# Side-chain swaps in a minibinder for ribosomal protein eS6

The target was eS6, a protein of the small ribosomal subunit, from Euryarchaeota. Its site consisted mainly of strands and neighboring loops, with many lysines and arginines among small and polar residues.

Target sequence: MTKIKLVISDKNTGRAYQIDTENVFLGLEIGKEFDGSKIGLKGYKLRVTGGSNKDGTPMRADLPGGDKKKVLFRKNGVGYKQKRKGERKRKMVCGRRVTGDTVQLNTVISQYGNIDIEEAVGKLKTE

Starting minibinder, 77 residues: DPRARRMVRSNLRLADQLGPAQALLALLTRLREGGPPDPALRRAARAVVRAFRARGYDVEDEDAGDYIEEFEEVLRQ

This is the structural model for those sequences.
């Protein structure tokens, strides 16, 4: 079963909601919108802001594709002194495209429907 | 501050559902969307970080600790 955890952030209230849904988002990238009707949210549109895969590896908007990559992280960026010298960490990240390995998709509401978001999400959870 | 309380509660609920690192990731991506956060959002986000640290999430999950560092850097701007 290809389930994905969809996080829906409502910038107007500051609240966030999580639902479990089928991964109908394959191929979407960070920054793209999709119609909420795909998940039962009539009239809503959501914008992808990020996500993570099954290993907990975060998606990065600045990396193309959907594959994991090791990226050298620098803790001592410009104007930032975390250590005495530039200690670096290798971290796994994945690209901006949603794949079958994506297990969490973070979104923000870009267009609101007629039904209040809290009511709409509540209906989805009751199936 | 009522907004801060709601945001803390919402994010603690997400941490129970998703794990602390994944809840912080969702919040961080939301904070970066749409430009710099206003002062009220900054205060609420700091309250979330404080609540996560009080529960030890930054110690028990290395990724959560890294996201908290990134989070605090964003909030300094």
């Amino acid at each position: 079963m290809t389930k994905i955890k969809l996080v829906i952030s409502d910038k107007n209230t500051g609240r966030a909601y999580q639902i479990d849904t089928e991964n109908v988002f394959l191929g979407l990238e960070i920054g793209k919108e999709f119609d909420g009707s795909k998940i039962g949210l009539k009239g809503y549109k959501l914008r992808v802001t990020g996500g993570s895969n099954k290993d907990g590896t975060p998606m990065r908007a600045d990396l193309p594709g959907g594959d994991k990559k090791k990226v050298l992280f620098r803790k001592n960026g410009v104007g930032y002194k975390q250590k005495r010298k530039g200690e670096r960490k290798r971290k796994m990240v994945c690209g901006r495209r949603v794949t079958g390995d994506t297990v969490q998709l973070n979104t923000v509401i870009s267009q609101y429907g007629n039904i209040d978001i809290e009511e709409a999400v509540g209906k989805l959870k009751t199936e | 501050d009522p907004r801060a309380r709601r945001m803390v509660r919402s994010n603690l609920r997400l941490a129970d559902q998703l794990g602390p690192a994944q809840a912080l990731l969702a919040l961080l991506t939301r904070l970066r969307e749409g430009g710099p956060p206003d002062p009220a959002l900054r205060r609420a986000a700091r309250a979330v970080v404080r609540a996560f640290r009080a529960r030890g999430y930054d110690v028990e999950d290395e990724d959560a600790g890294d996201y908290i560092e990134e989070f605090e850097e964003v909030l300094r701007q």

At the start, binder helix 1 lay against target K5, A16 and Q18, while helix 2 crossed target T49, S52, P58 and N106. Acidic residues on helix 4 paired with target lysines.

All structures and outcomes here were computed by comparing predicted complexes, and none was measured. Each round made one or two swaps in the best binder so far, called the parent sequence.

## 1. Y67R

Binder Y67, on helix 4, only grazed target G56 and P58. The prediction for Y67R: a worse binder. The variant had no reliable placement and was dropped. An added positive charge may be unwelcome near so basic a surface, or the ring itself may have mattered.

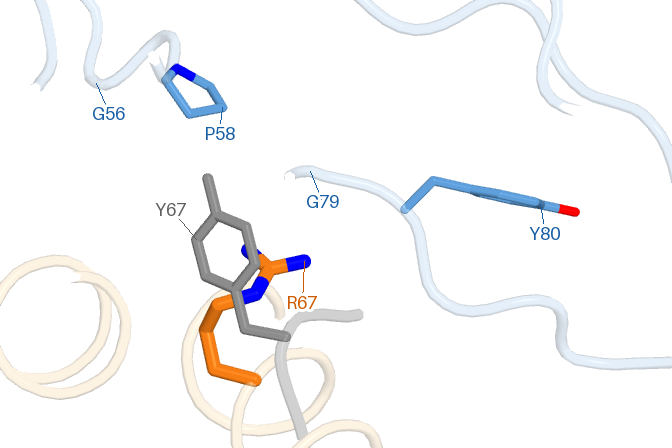
Y67R near target G56 and P58, with the old side chain gray, the new one orange and target residues blue. Only one of the repeated predictions is pictured each time, with dashes for its possible hydrogen bonds; the text follows the consensus of the predictions, so the two can differ.

## 2. E33D

Binder E33, in the loop after helix 2, formed a salt bridge with target R47 and rested against target T49 and V108. Predicted affinity for the E33D variant went up. D33 kept the bridge and the T49 contact but no longer reached V108. Aspartate is one methylene shorter, so it may hold the same charge pair with less flexibility to give up. E33D entered the parent sequence.

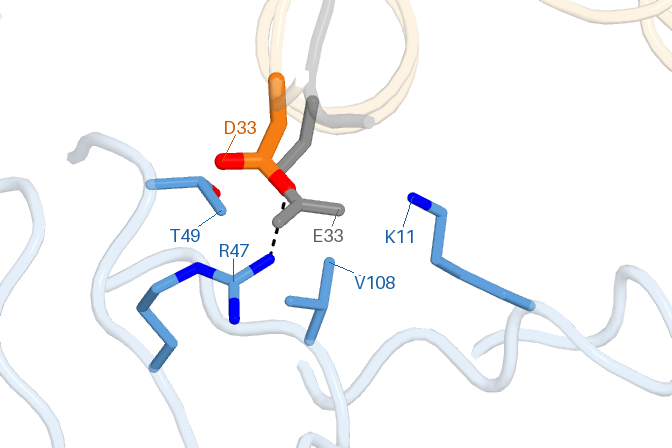
E33D with target K11, R47, T49 and V108.

## 3. Y67L

Binder Y67 now just brushed target P58. With Y67L, the models suggested, the binder might well bind far less avidly. No trustworthy complex emerged, and tyrosine stayed. Leucine is neutral, so charge alone cannot explain both results here. The ring may support the binder's own shape, but its slight target contact did not explain the loss.

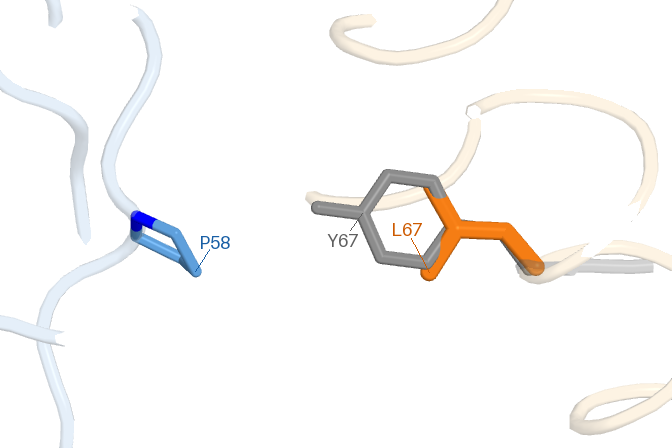
Y67L beside target P58, with the variant overlaid on the earlier design's pose.

## 4. L18P/E69S

Binder L18, on helix 1, lay against target K5 and Q18, while E69, on helix 4, touched target K83 and formed a salt bridge with it. The modeling suggested that L18P/E69S greatly loosened binding relative to the parent sequence. The variant could not be placed with confidence, and neither swap was kept. Proline can disrupt a helix and serine cannot make a salt bridge, so either could have been responsible.

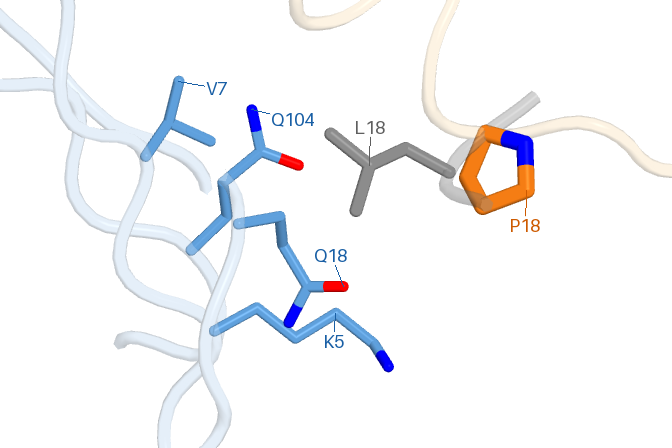
L18P near target K5 and Q18, with the variant overlaid on the earlier design's pose.

## 5. E73D

Binder E73, on helix 4, made only glancing contact with target K75. The computed binding call for E73D was no change. D73 had no consistent target partner, which suggests that the length of this peripheral acid mattered little. The parent sequence kept E73.

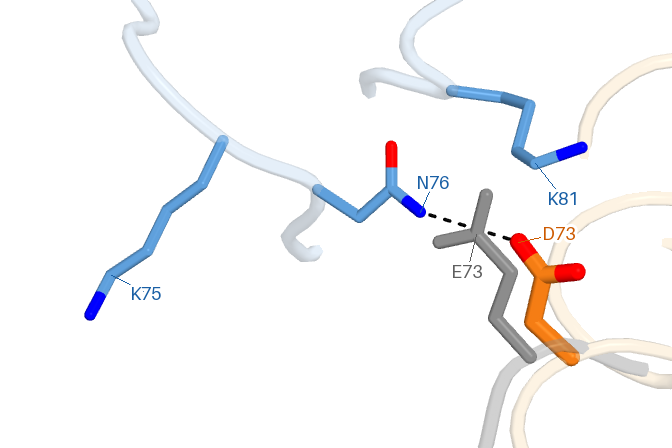
E73D with target K75, N76 and K81.

## 6. L14H/Q22L

Binder L14, on helix 1, sat against target A16. Binder Q22, on helix 2, hydrogen-bonded to target S52 and, through its backbone, to target Q104. Compared with the parent sequence, L14H/Q22L was predicted to reduce affinity sharply. Its bound position was uncertain, and it was set aside. Histidine puts polarity at a nonpolar contact and leucine cannot replace glutamine's side-chain hydrogen bond, but their effects could not be separated.

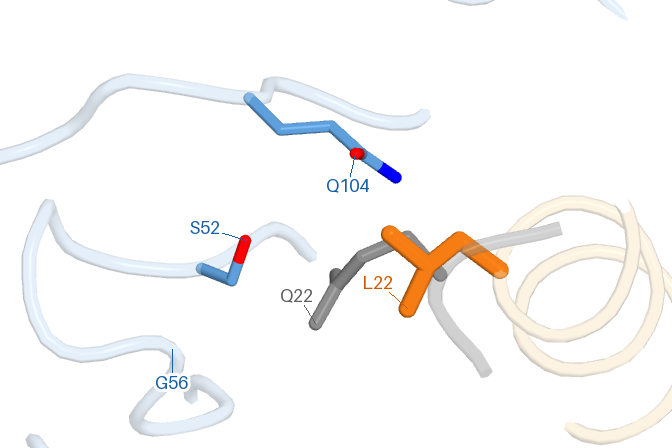
Q22L near target S52 and Q104, with the variant overlaid on the earlier design's pose.

## 7. S10H

Binder S10, on helix 1, nestled against target R15 and hydrogen-bonded to the backbone of target A16. The prediction for S10H: a far worse binder. There was no dependable arrangement to inspect. A serine that reaches the target's backbone sits very close to it, probably leaving too little room for a ring. S10 remained.

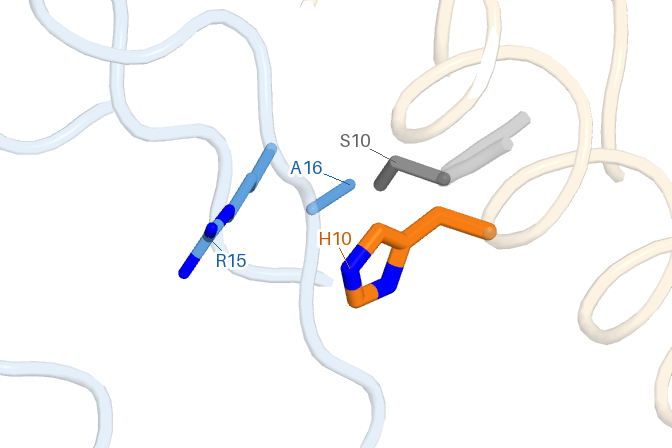
S10H with target R15 and A16.

## 8. T29I

Binder T29, on helix 2, both touched and hydrogen-bonded to target T49. Predicted affinity for the T29I variant went down steeply. It had no well-defined binding mode and was discarded. Isoleucine shares threonine's branching but is larger and lacks the hydroxyl, so crowding or a lost hydrogen bond could account for the result.

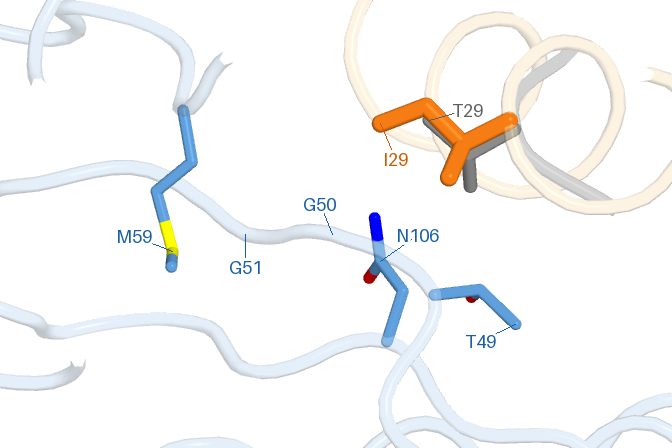
T29I with target T49, G50 and N106.

## 9. S10L/Q22G

Binder S10 still contacted target R15 and A16, and binder Q22 still bonded to target S52 and Q104. With S10L/Q22G, the binder was expected to hold the target far less avidly. No reliable complex was found, and the parent sequence stood. Leucine might crowd position 10, as proposed for histidine, while glycine removes an amide and tends to weaken helices. Neither swap was tested alone.

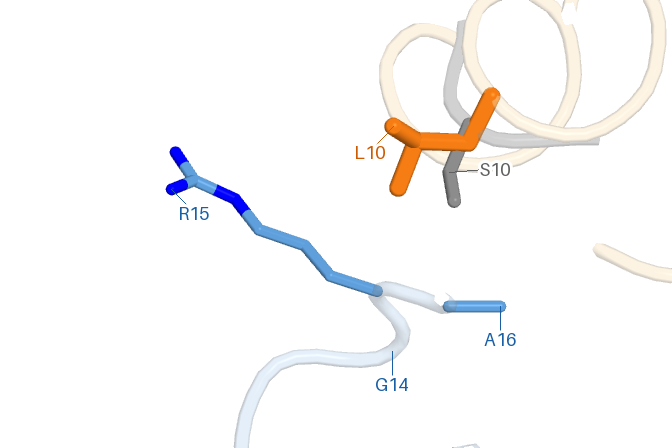
S10L with target G14, R15 and A16.

## 10. T29N

Binder T29 lay against target T49 and shared a hydrogen bond with it. The modeled complex suggested that T29N tightened binding relative to the parent sequence. N29 stayed against T49 but hydrogen-bonded to target N106 instead. Read alongside T29I, this suggests that the position favors a compact polar group, and that the partner need not be T49. T29N was carried forward.

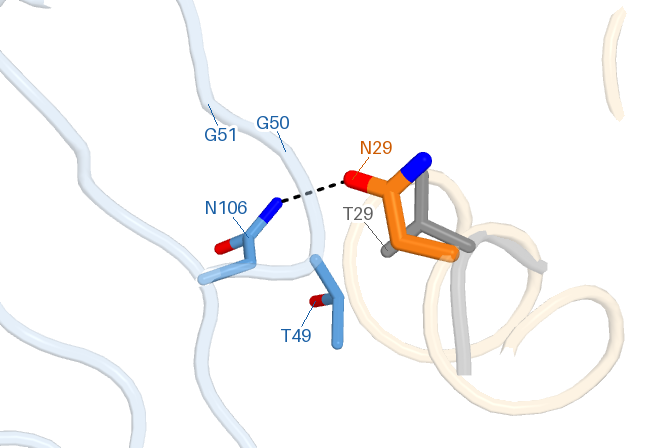
T29N with target T49, G50 and N106.

## 11. L25Y/E62P

Binder L25, on helix 2, leaned on target P58, and binder E62, on helix 4, formed a salt bridge with target K89. The computed binding call for L25Y/E62P was a loss.

Y25 hydrogen-bonded to the backbone of target G51 and M59 and lay against target G51 and P58. Binder R30 also gained contact with target V108. However, P62 had no lasting target contact, and binder Q22 lost its backbone bond to target Q104. The missing bridge, a proline-distorted helix or a shift caused by tyrosine could have outweighed the new contacts. Neither swap was kept.

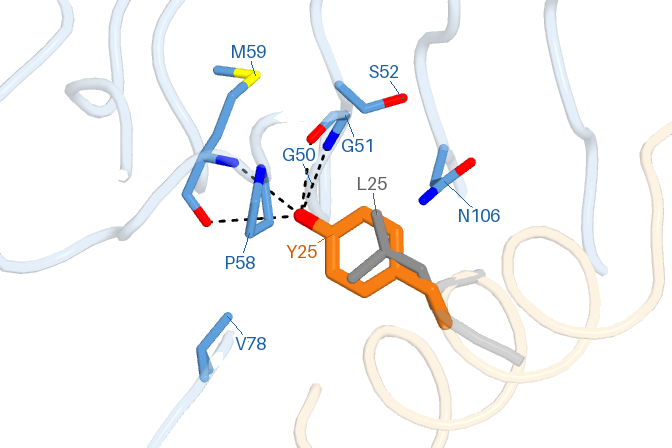
L25Y with target G51, P58 and M59.

## 12. R3Y

Binder R3, early in helix 1, hydrogen-bonded to the backbone of target K11. Compared with the parent sequence, R3Y was predicted to enhance affinity. Y3 kept that bond and also settled against target T13 and G14. A flat ring can lie close to glycine, and removing a positive charge near this basic loop may also have helped. R3Y joined the parent sequence.

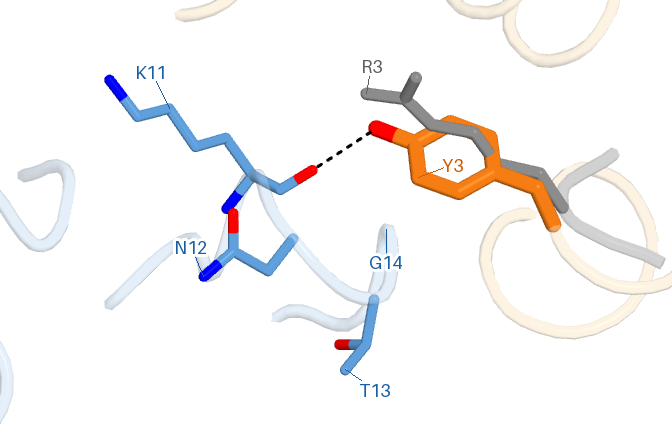
R3Y with target K11, T13 and G14.

## 13. Y3F

Binder Y3 combined a bond to the backbone of target K11 with packing against target T13 and G14. The prediction for Y3F: essentially no change in binding. F3 lost the hydrogen bond but kept the packing, so the hydroxyl seemed dispensable. The earlier gain more likely came from the ring, the removed charge or both. Y3 stayed.

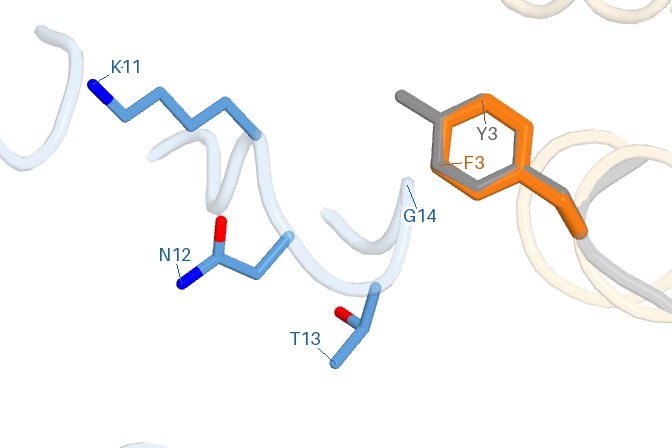
Y3F with target K11, T13 and G14.

## 14. R30L/F71I

Binder R30, on helix 2, rested on target K11, while binder F71, on helix 4, had no regular contact with the target. Predicted affinity for the R30L/F71I variant went up.

L30 fitted against target S9, K11 and V108, and I71 still had no consistent partner. Elsewhere, binder Y3 gained packing with target K11, and binder A26 lost contact with target V7. Better packing at position 30 or an internal adjustment around position 71 could have helped, but this round could not distinguish them. Both swaps were carried forward.

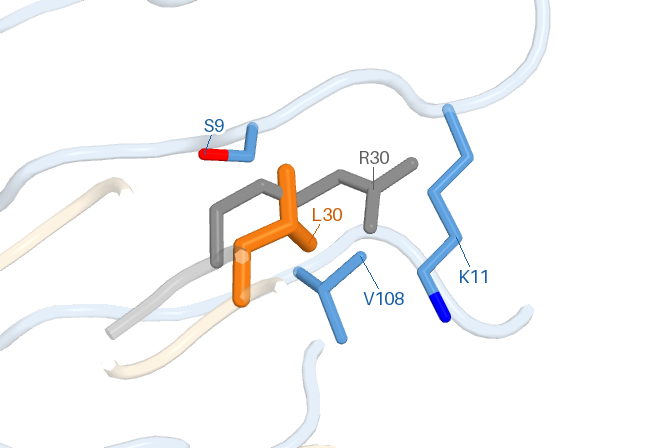
R30L with target S9, K11 and V108.

## 15. L30R

This swap restored arginine where binder L30 touched target S9, K11 and V108, leaving I71 in place. With L30R, the models suggested, the binder might well bind much as before. R30 only skimmed those residues and target T49, and binder Y3 lost its packing with K11.

Leucine's closer fit therefore seemed to add little. That points toward F71I as a contributor to the previous gain, although target contacts did not explain how. The parent sequence kept L30.

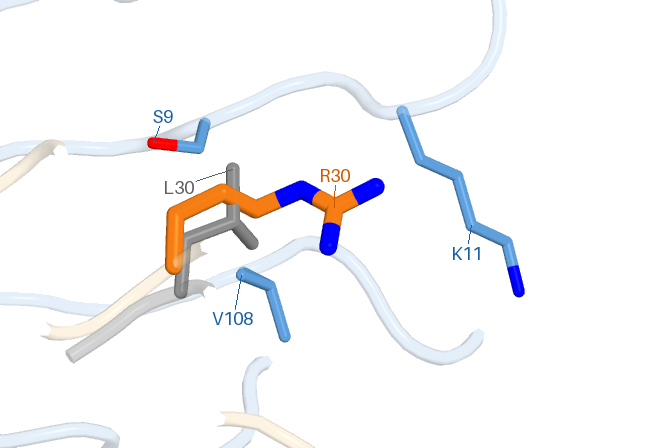
L30R with target S9, K11 and V108.

## 16. L18I

Binder L18 lay against target K5 and Q18. The modeled complex suggested that L18I left binding about the same as in the parent sequence. I18 touched only Q18, so a similar nonpolar side chain appeared sufficient even without the K5 contact. L18 was retained.

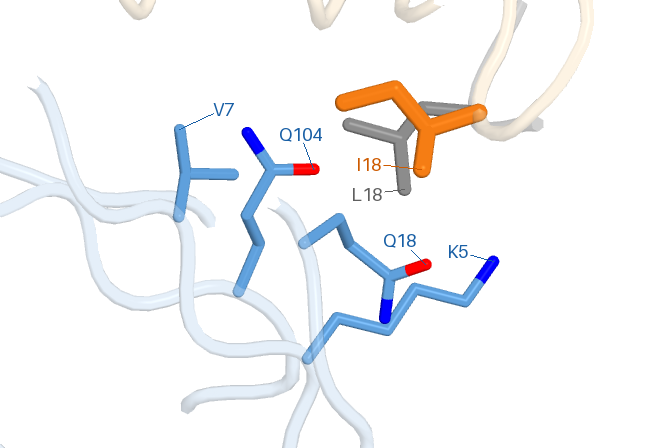
L18I with target K5 and Q18.

## 17. L25D

Binder L25 rested on target P58. The computed binding call for L25D was no change. D25 traded that packing for a hydrogen bond to target N106. Binder A26 regained target V7, and binder D33 added a backbone hydrogen bond to target K11. Meanwhile, binder Q22 lost its bond to target S52, and binder N29 lost contact with target G50. These changes may have roughly canceled, and L25 stayed.

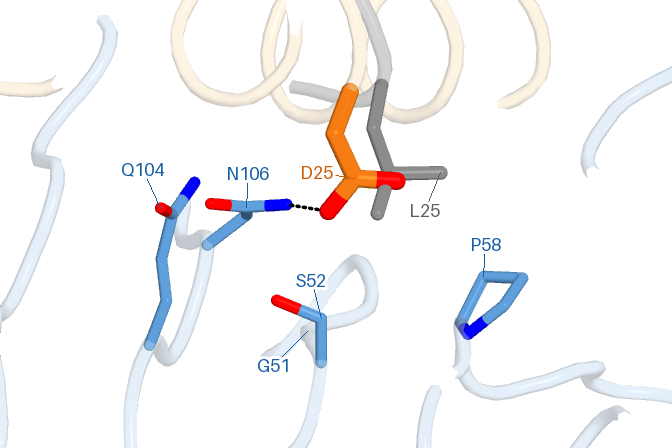
L25D with target S52, P58 and N106.

## What this target wants from a binder

The best design came from round 14 and carried R3Y/T29N/R30L/E33D/F71I. It was predicted to bind far better than the start, with a confidently modeled interface.

Final sequence: DPYARRMVRSNLRLADQLGPAQALLALLNLLRDGGPPDPALRRAARAVVRAFRARGYDVEDEDAGDYIEEIEEVLRQ

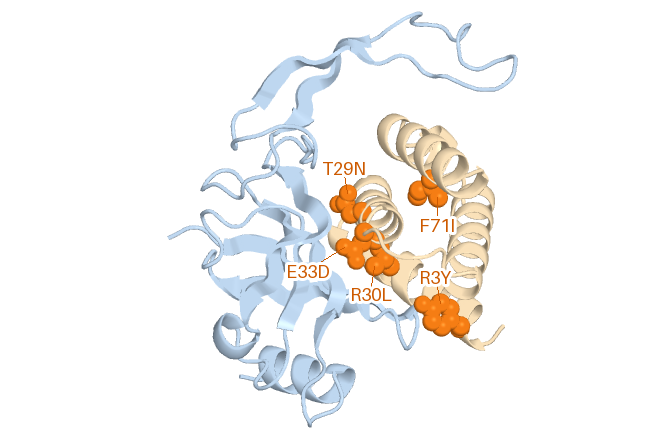
The final complex, with the target pale blue, the binder pale orange and side chains that differ from the start as orange spheres.

On binder helix 1, the predictions favored an aromatic ring at position 3 against target T13 and G14, and a small serine at position 10 bonding to the backbone of target A16. Position 18 accepted leucine or isoleucine.

On helix 2, they favored asparagine at position 29, reaching target N106. Binder Q22 linked target S52 and Q104, though it was never changed alone. Position 25 tolerated leucine or aspartate, and position 30 leucine or arginine.

Acidic side chains complemented the target's basic ones. In the final model, binder D33, preferred over glutamate, paired with target K11 and R47, while binder D66 and E69 paired with target K91 and K75, respectively. The predictions also favored keeping binder Y67, and probably I71, despite little or no target contact.

They argued against bulk at position 10, isoleucine at 29, and arginine or leucine at 67. Prolines in helices and replacements for binder L14, Q22 or E69 also deserve caution, although that evidence came only from paired swaps.